The starting design is a nanobody that sits against the β-sheet of the BMC domain of EutK, a bacterial microcompartment shell protein from Escherichia coli. All structures and binding outcomes described here are computed predictions, and none has been measured.

Target sequence: ALGLLEVDGMVAAIDAADAMLKAANVRLLSHEVLDPGRLTLVVEGDLAACRAALDAGCAAAMRTGRVISRKEIGRPDDDTQWLVT

Starting design: QLQLVESGGGLVQAGGSLRLSCTASGRAHVMGWFRQGPGKEREFVASILWIVSYTYYADSVKGRFTISRDNAKNTLYLQMNSLKSEDTAVYYCAKEDDDDTSINLDDPASYGVWGKGTRVTVSS

Predicted structure:
């Protein structure tokens, strides 16, 4: 599974990324600046880990900025597919 | 609302190649291609998580089709190689539902914006 978090505020985005990585067994795949002052964070892990990371990231982001979008991203065989690759 | 415009469909011989394009008018996090053959249900072809270029393919097209994107043009592509008659279908570009917080890449219910489709015919 993947977790996607779009954050308005660069400090908030960095804090969110740190919180996500500390809260769950996930890997940060990328962070992209699509608009000025807005960062999209993508993490990878099992579904429960992605949910935990998103919860922690949202909480951290809201202390100094705003959460624009939060999404859990998967497919029917997502965990099985990740284990094979 | 976001609009999706497909192009690139046509008639091609088996074994040939074709590239489909889909231009989006706004931001997307997840986009995909679906197809519907004559007398068949709509089926998943490929999807991409836009910002990291994470891709996922249906088994029937893996190794033959490549999904990609051009971020500057906000355009999604499907490069179709080694085409077979079974690939004959109307191909639809789709974008995730903005309101959904849970998305499955191969589930058409996770997609909220759809193009009108572009027809691909593979003759043998």

Numbering is sequential along each chain rather than by an antibody scheme, and residues belong to the binder unless assigned to the target. In CDR3, Thr101, Ile103 and Leu105 pair backbone to backbone with the target strand at Glu72 and Gly74, while the backbones of Asp97, Asp98 and Asp100 hydrogen-bond to target Lys71. In and around CDR2, Leu49, Ile51 and Val52 cover the sheet near target Val42, and Tyr54 and Tyr56 lie against target Arg75. In CDR1, Arg27 forms salt bridges with target Glu6 and Asp35, and His29 touches target Leu4 and Glu6. Each trial modifies the parent, the best design so far.

Trial 1 makes His29Gln and Leu105Tyr. Of parent and variant, neither is predicted to be the better binder. Gln29 gives up the hydrogen bond to target Glu6 but reaches target Lys71. Tyr105 keeps the backbone pairing and adds a hydrogen bond to target Arg75. These changes may offset each other, and the parent is kept.

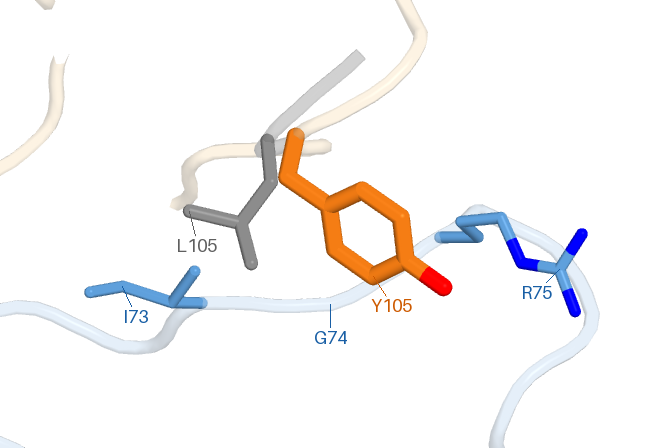
Leu105Tyr beside target Ile73, Gly74 and Arg75, with the old side chain gray, the new one orange and target residues blue. These views use one predicted model apiece and draw its polar contacts as dashes; only those that persist from model to model count as bonds in the text.

Trial 2 makes Asp98Trp and Asn104Tyr. Versus the parent, the variant is expected to bind equally well. Position 98 holds target Lys71 through its backbone, which tryptophan can also do. Tyr104 rests more fully on target Gly74, to no evident benefit, and the parent stays.

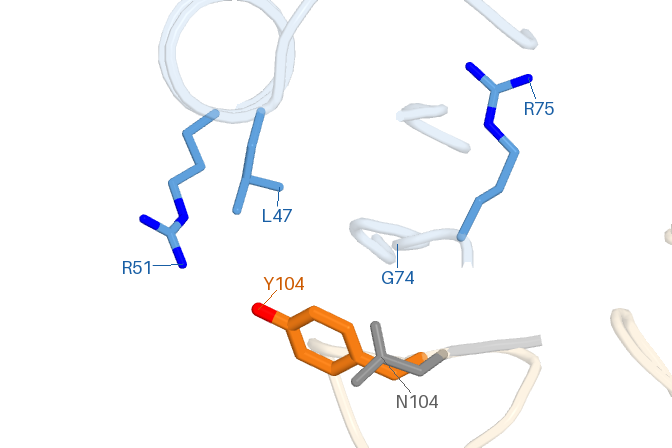
Asn104Tyr with target Leu47, Arg51, Gly74 and Arg75.

In trial 3, with Glu96Tyr, Asp100Trp and Asp106Glu in place, predicted binding is far weaker than the parent's. The variant cannot be placed reliably and is dropped. Replacing two acidic residues near target Lys71 with large rings may disturb CDR3, although no single substitution can be blamed.

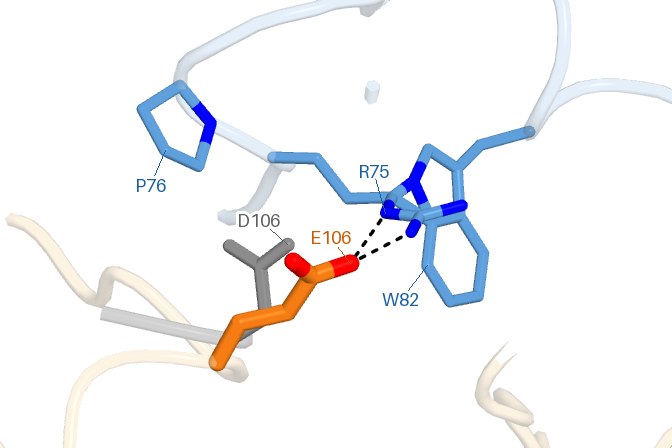
Asp106Glu with target Arg75, Pro76 and Trp82.

Trial 4 combines Val30Ile, Ile51Val, Asn104Tyr and Leu105Ala. The likely reading is no real difference in predicted affinity. Val51 loses target Leu34 and Val42, and Ala105 retains only its backbone bond. Tyr104 spreads over target Gly74, Arg75, Pro76 and Trp82, perhaps compensating. The parent is retained.

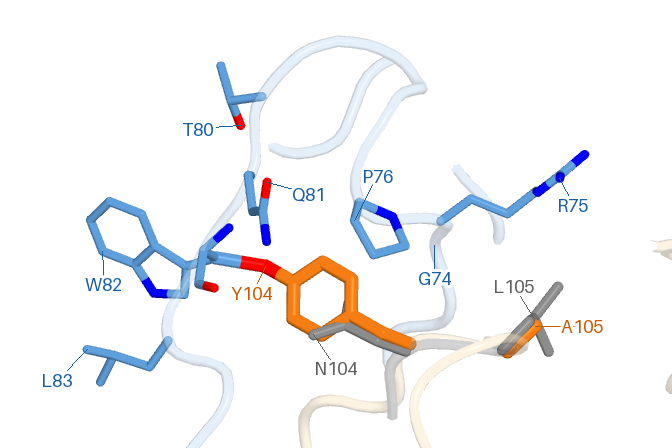
Asn104Tyr and Leu105Ala with target Gly74, Arg75, Pro76 and Trp82.

Trial 5 makes Tyr56Trp and Thr101Arg, after which the modelled complex is about as stable as before. The larger ring at 56 adds contacts with target Leu2, Pro76 and Thr80. Arg101 preserves the strand pairing but brings a positive charge near target Arg70, possibly cancelling any benefit. Neither is adopted.

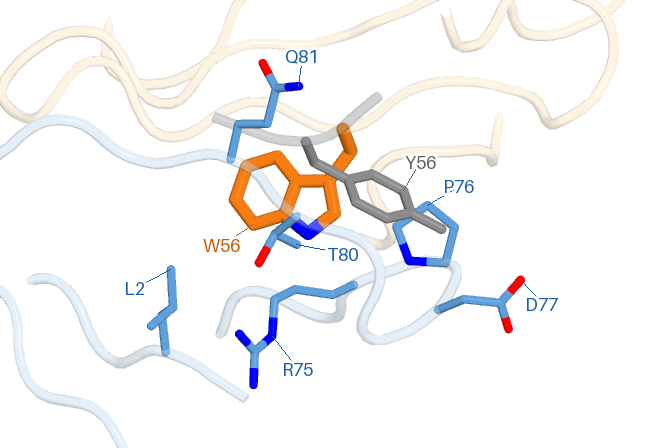
Tyr56Trp with target Leu2, Arg75, Pro76 and Thr80.

Trial 6 makes Thr101Asp, Ser102His, Ile103Tyr and Asn104Asp. Neither variant nor parent emerges as the better predicted binder. His102 gains a hydrogen bond to target Glu72, while Tyr103 loses contact with target Ile73. The backbone pairing survives four consecutive replacements, suggesting that it depends little on these side chains. The parent stands.

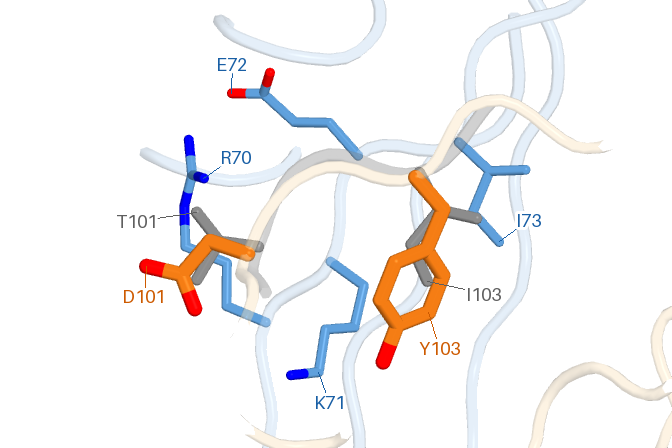
Ile103Tyr and Thr101Asp with target Arg70 through Ile73.

Trial 7 makes Leu49Ser, Tyr54Gln and Tyr56Gln. Against the parent, the variant is predicted to be the weaker binder, and it is set aside. No dependable pose results. Smaller polar groups replace side chains that covered target Leu2, Val42, Ile73 and Arg75, so lost packing is a plausible cause.

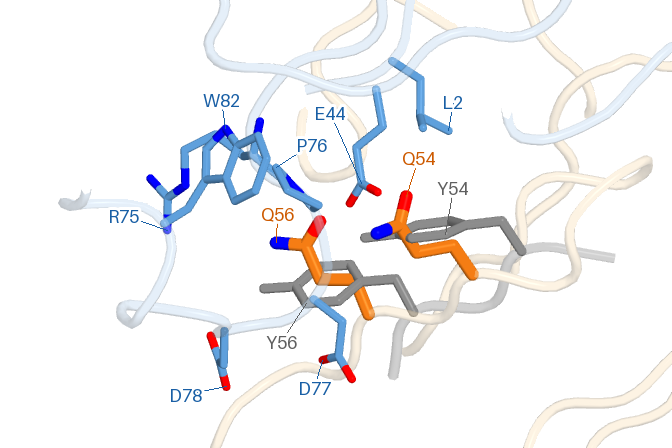
Tyr54Gln and Tyr56Gln with target Leu2, Glu44 and Arg75.

In trial 8, with Tyr54Gln, Asn104Gln and Leu105Glu in place, computed binding is about the same as for the parent, which is kept. Gln54 leaves target Leu2, but all three new residues engage target Arg75, Glu105 by a salt bridge. Tolerance of Gln54 here points toward positions 49 and 56, or the combination, as the problem in trial 7.

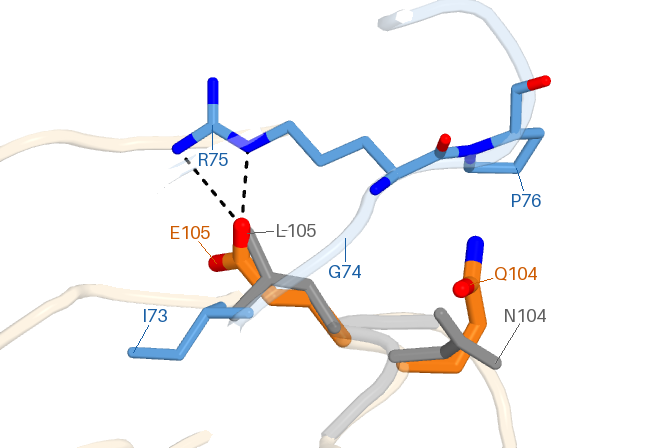
Leu105Glu and Asn104Gln with target Ile73 through Pro76.

Trial 9 combines Arg27Asn, His29Trp, Val52His and Asp98Gln. The prediction reads as a loss in affinity, and the variant is discarded. Its placement is uncertain, but asparagine cannot reproduce the salt bridges to target Glu6 and Asp35, and the larger residues at 29 and 52 may crowd the sheet.

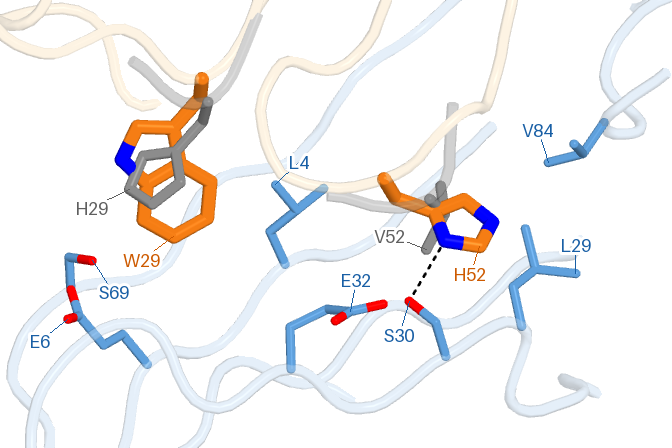
His29Trp and Val52His with target Leu4, Glu6, Ser30 and Glu32.

Trial 10 makes Val52Asn, Asp100Trp and Ile103His. Owing to this set, the modelled complex strengthens. Asn52 hydrogen-bonds to target Ser30. His103 keeps its backbone bonds but no longer covers target Lys71 and Ile73, a surface that Trp100 takes over. The individual contributions are unresolved, although tryptophan at 100 now seems unlikely to explain trial 3 alone. The variant becomes the parent.

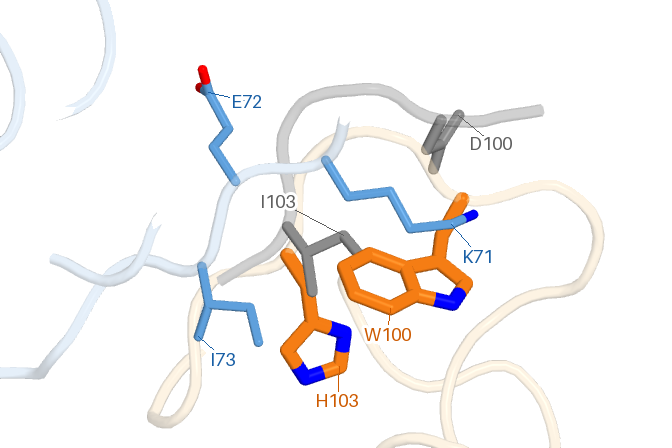
Ile103His and Asp100Trp with target Lys71, Glu72 and Ile73.

Trial 11 makes Asn52Ile, Tyr54Arg, Trp100Ser and His103Ile. Of the two designs, the better predicted binder is the variant. The pose shifts, and Arg54 exchanges the tyrosine's contacts with target Leu2, Leu29 and Arg75 for a salt bridge to target Glu44. Ile103 again covers target Lys71 and Ile73, Ser100 keeps the backbone bond, and Ile52 only grazes the sheet. Arg27 and His29 also regain target Glu6. Better charge pairing may contribute, and all four substitutions are carried forward.

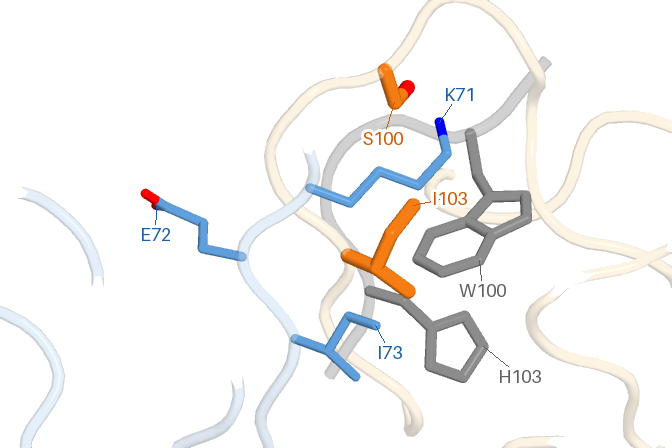
His103Ile and Trp100Ser with target Lys71, Glu72 and Ile73.

Trial 12 makes Leu49Ile and Ser102His. Versus the parent, the variant is expected to be the stronger binder. Ile49 settles on target Leu2, which leucine only brushed, and Ile51 and Ile52 both gain contact with target Val42. His102 hydrogen-bonds to target Glu72, as serine did. A closer hydrophobic fit is a reasonable explanation, though neither change is isolated. Both enter the parent.

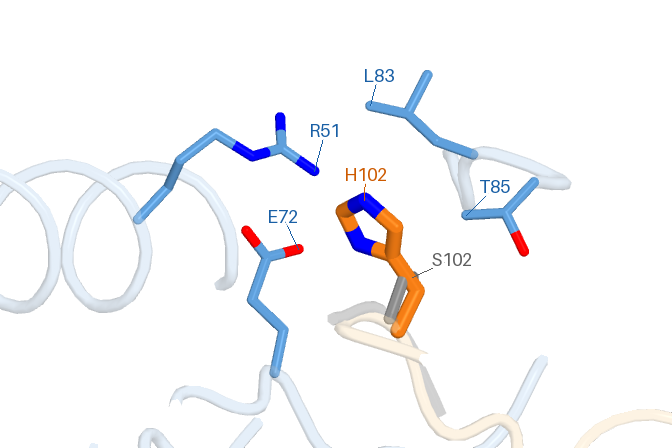
Ser102His with target Arg51, Glu72, Leu83 and Thr85.

In trial 13, with Glu96Gln and His102Lys in place, predicted binding is weaker than the parent's. Lys102 reaches target Trp82 but loses the bond to target Glu72 and lies near the like charge of target Arg51. Gln96 still touches target Lys71, now without a complementary charge. Either electrostatic change could be responsible, and neither is kept.

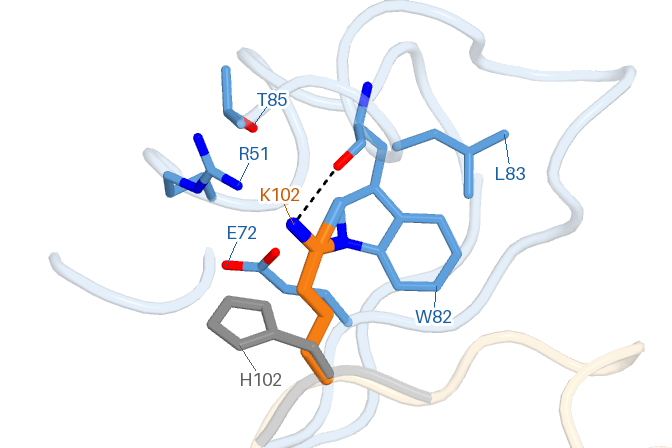
His102Lys with target Arg51, Glu72 and Trp82.

Trial 14 combines Asp97Trp, Asp98Asn and Ile103Val. These probably make no real difference to computed affinity. Positions 97 and 98 still bond to target Lys71 through the backbone, which may explain why their charges are dispensable. Val103 no longer reaches that lysine but keeps target Ile73 and the strand pairing. The parent is unchanged.

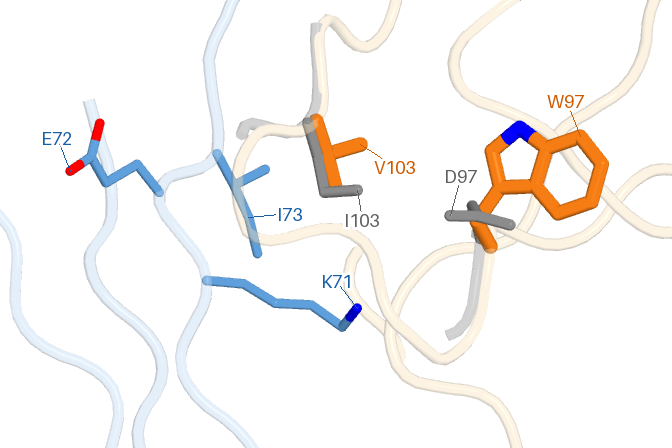
Ile103Val and Asp97Trp with target Lys71, Glu72 and Ile73.

Trial 15 makes His29Tyr, Asp97Trp, Asp99Trp and Leu105Phe. As a result, the complex is predicted to weaken, and the parent remains. Tyr29 touches more of the sheet than histidine did and Trp99 remains peripheral, while Phe105 loses target Ile73 and Ile51 loses target Val42. The contacts give no clear cause, though four new aromatic side chains may strain the loops.

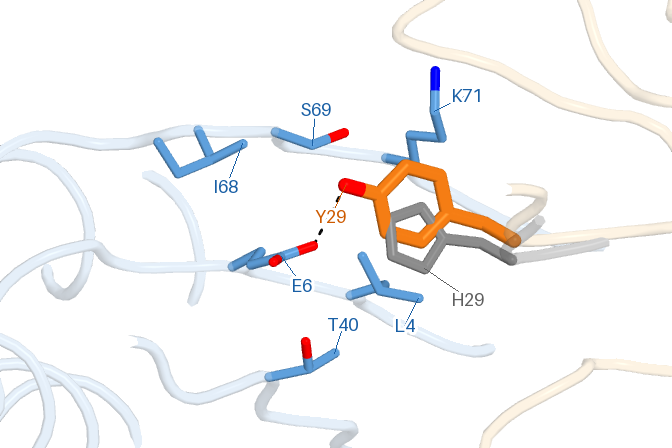
His29Tyr with target Leu4, Glu6, Ser69 and Lys71.

Trial 16 makes Asp99Glu and Ser100Gln. Between parent and variant, the prediction favors neither. Position 99 still makes only glancing contact with target Lys71, and position 100 keeps its backbone bond to it, consistent with a minor role for both side chains. The parent is kept.

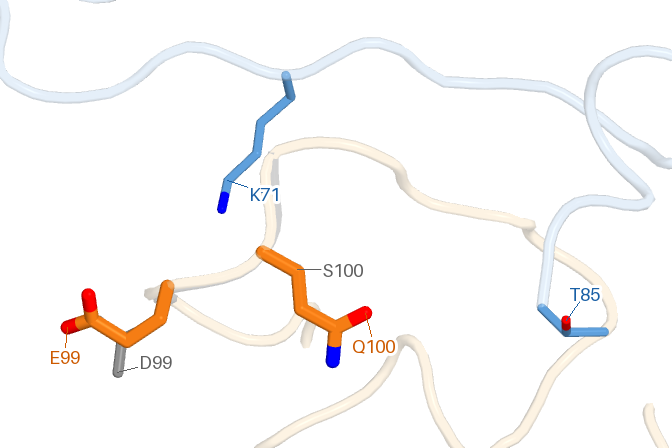
Ser100Gln and Asp99Glu with target Lys71 and Thr85.

Trial 17 makes Glu96Trp and Leu105Ser. Relative to the parent, the variant is predicted to be a far weaker binder. It has no trustworthy pose and is dropped. Serine removes a hydrophobic side chain from target Ile73 and Arg75, but alanine was tolerated there in trial 4. Suspicion therefore falls more on position 96, where, as in trial 3, a ring replaces the acid beside target Lys71.

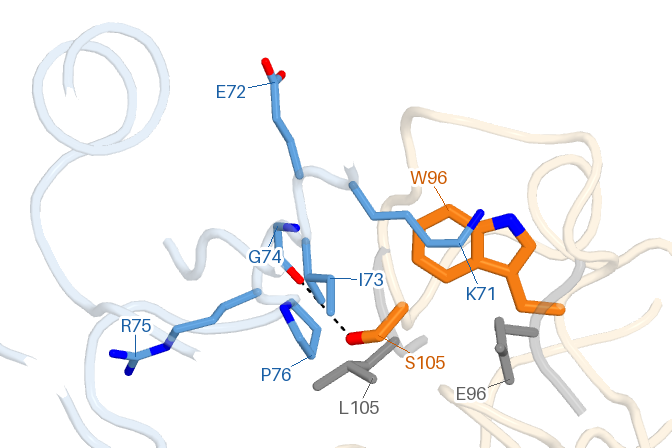
Leu105Ser and Glu96Trp with target Lys71 through Pro76.

In trial 18, with Val30Ile, Arg54Tyr, Asp98Glu and His102Ser in place, computed binding is far weaker than for the parent. Positions 30, 98 and 102 keep their partners, but Tyr54 forfeits the salt bridge to target Glu44 and lies on target Thr80 and Trp82. The pose shifts, separating Ile49 from target Leu2 and breaking the bridge from Arg27 to target Asp35. This suggests that Arg54 helps set the orientation. The parent is retained.

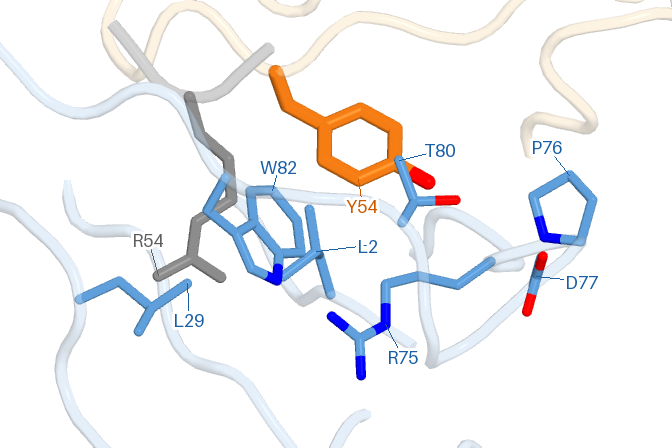
Arg54Tyr with target Leu2, Arg75, Thr80 and Trp82.

Trial 19 combines Ile49Val, Ile51Val, Ser100Ala and Asn104Asp. The expected result is a loss in affinity. Val49 and Ala100 preserve their contacts, but Val51 loses target Glu32 and Val42, Asp104 leaves target Pro76, and Asp106 loses a salt bridge to target Arg75. Thinner packing may add up, since Val51 and Asp104 were each tolerated in other combinations. None is adopted.

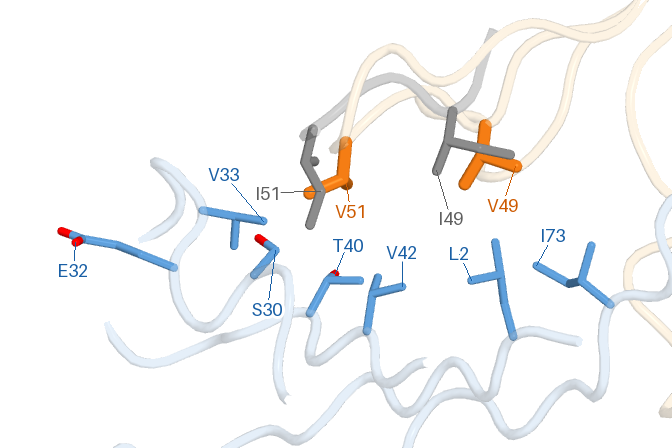
Ile51Val and Ile49Val with target Leu2, Glu32, Thr40 and Val42.

The best design overall is the trial 12 variant, which differs from the start by Leu49Ile, Val52Ile, Tyr54Arg, Asp100Ser and Ser102His. It is predicted to bind far better than the start, and its interface is modelled with moderate confidence.

Final design: QLQLVESGGGLVQAGGSLRLSCTASGRAHVMGWFRQGPGKEREFVASIIWIISRTYYADSVKGRFTISRDNAKNTLYLQMNSLKSEDTAVYYCAKEDDDSTHINLDDPASYGVWGKGTRVTVSS

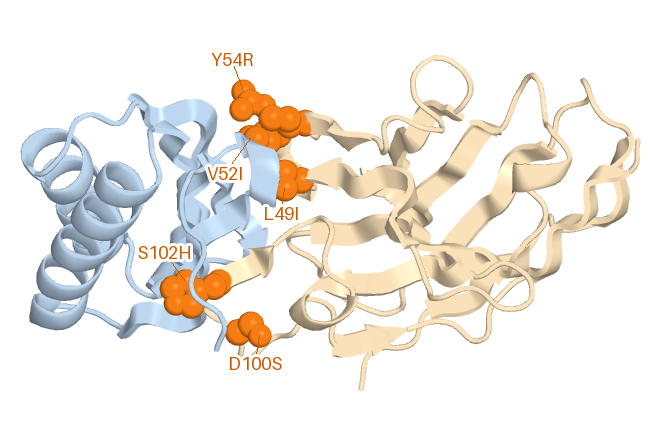
The whole final complex, with the target pale blue, the binder pale orange and side chains that differ from the start as orange spheres.

Against EutK, the predictions favor a CDR3 whose backbone pairs with target Glu72 and Gly74 through positions 101, 103 and 105, and holds target Lys71 through 97, 98 and 100. These bonds accommodate varied side chains, although the best design uses aliphatic residues at 103 and 105 to cover target Ile73. On the sheet, the favored arrangement is isoleucine at 49, 51 and 52, over target Leu2, Thr40 and Val42. Around this patch, the predictions prefer complementary charges and hydrogen bonds: Arg54 with target Glu44, Arg27 with target Glu6 and Asp35, His29 with target Glu6, Glu96 beside target Lys71, and His102 with target Glu72.

Because substitutions always came in groups, what to avoid is also an inference. The largest predicted losses accompany an aromatic residue at 96 or the removal of Arg54 once it is in place. Plainer losses accompany lysine at 102 near target Arg51, the removal of Arg27, several new rings across CDR1 and CDR3, and the shrinking of several hydrophobic side chains around CDR2 at once. Added contact alone often leaves predicted binding unchanged, and the predictions instead favor close aliphatic packing and matched charges around an intact backbone pairing.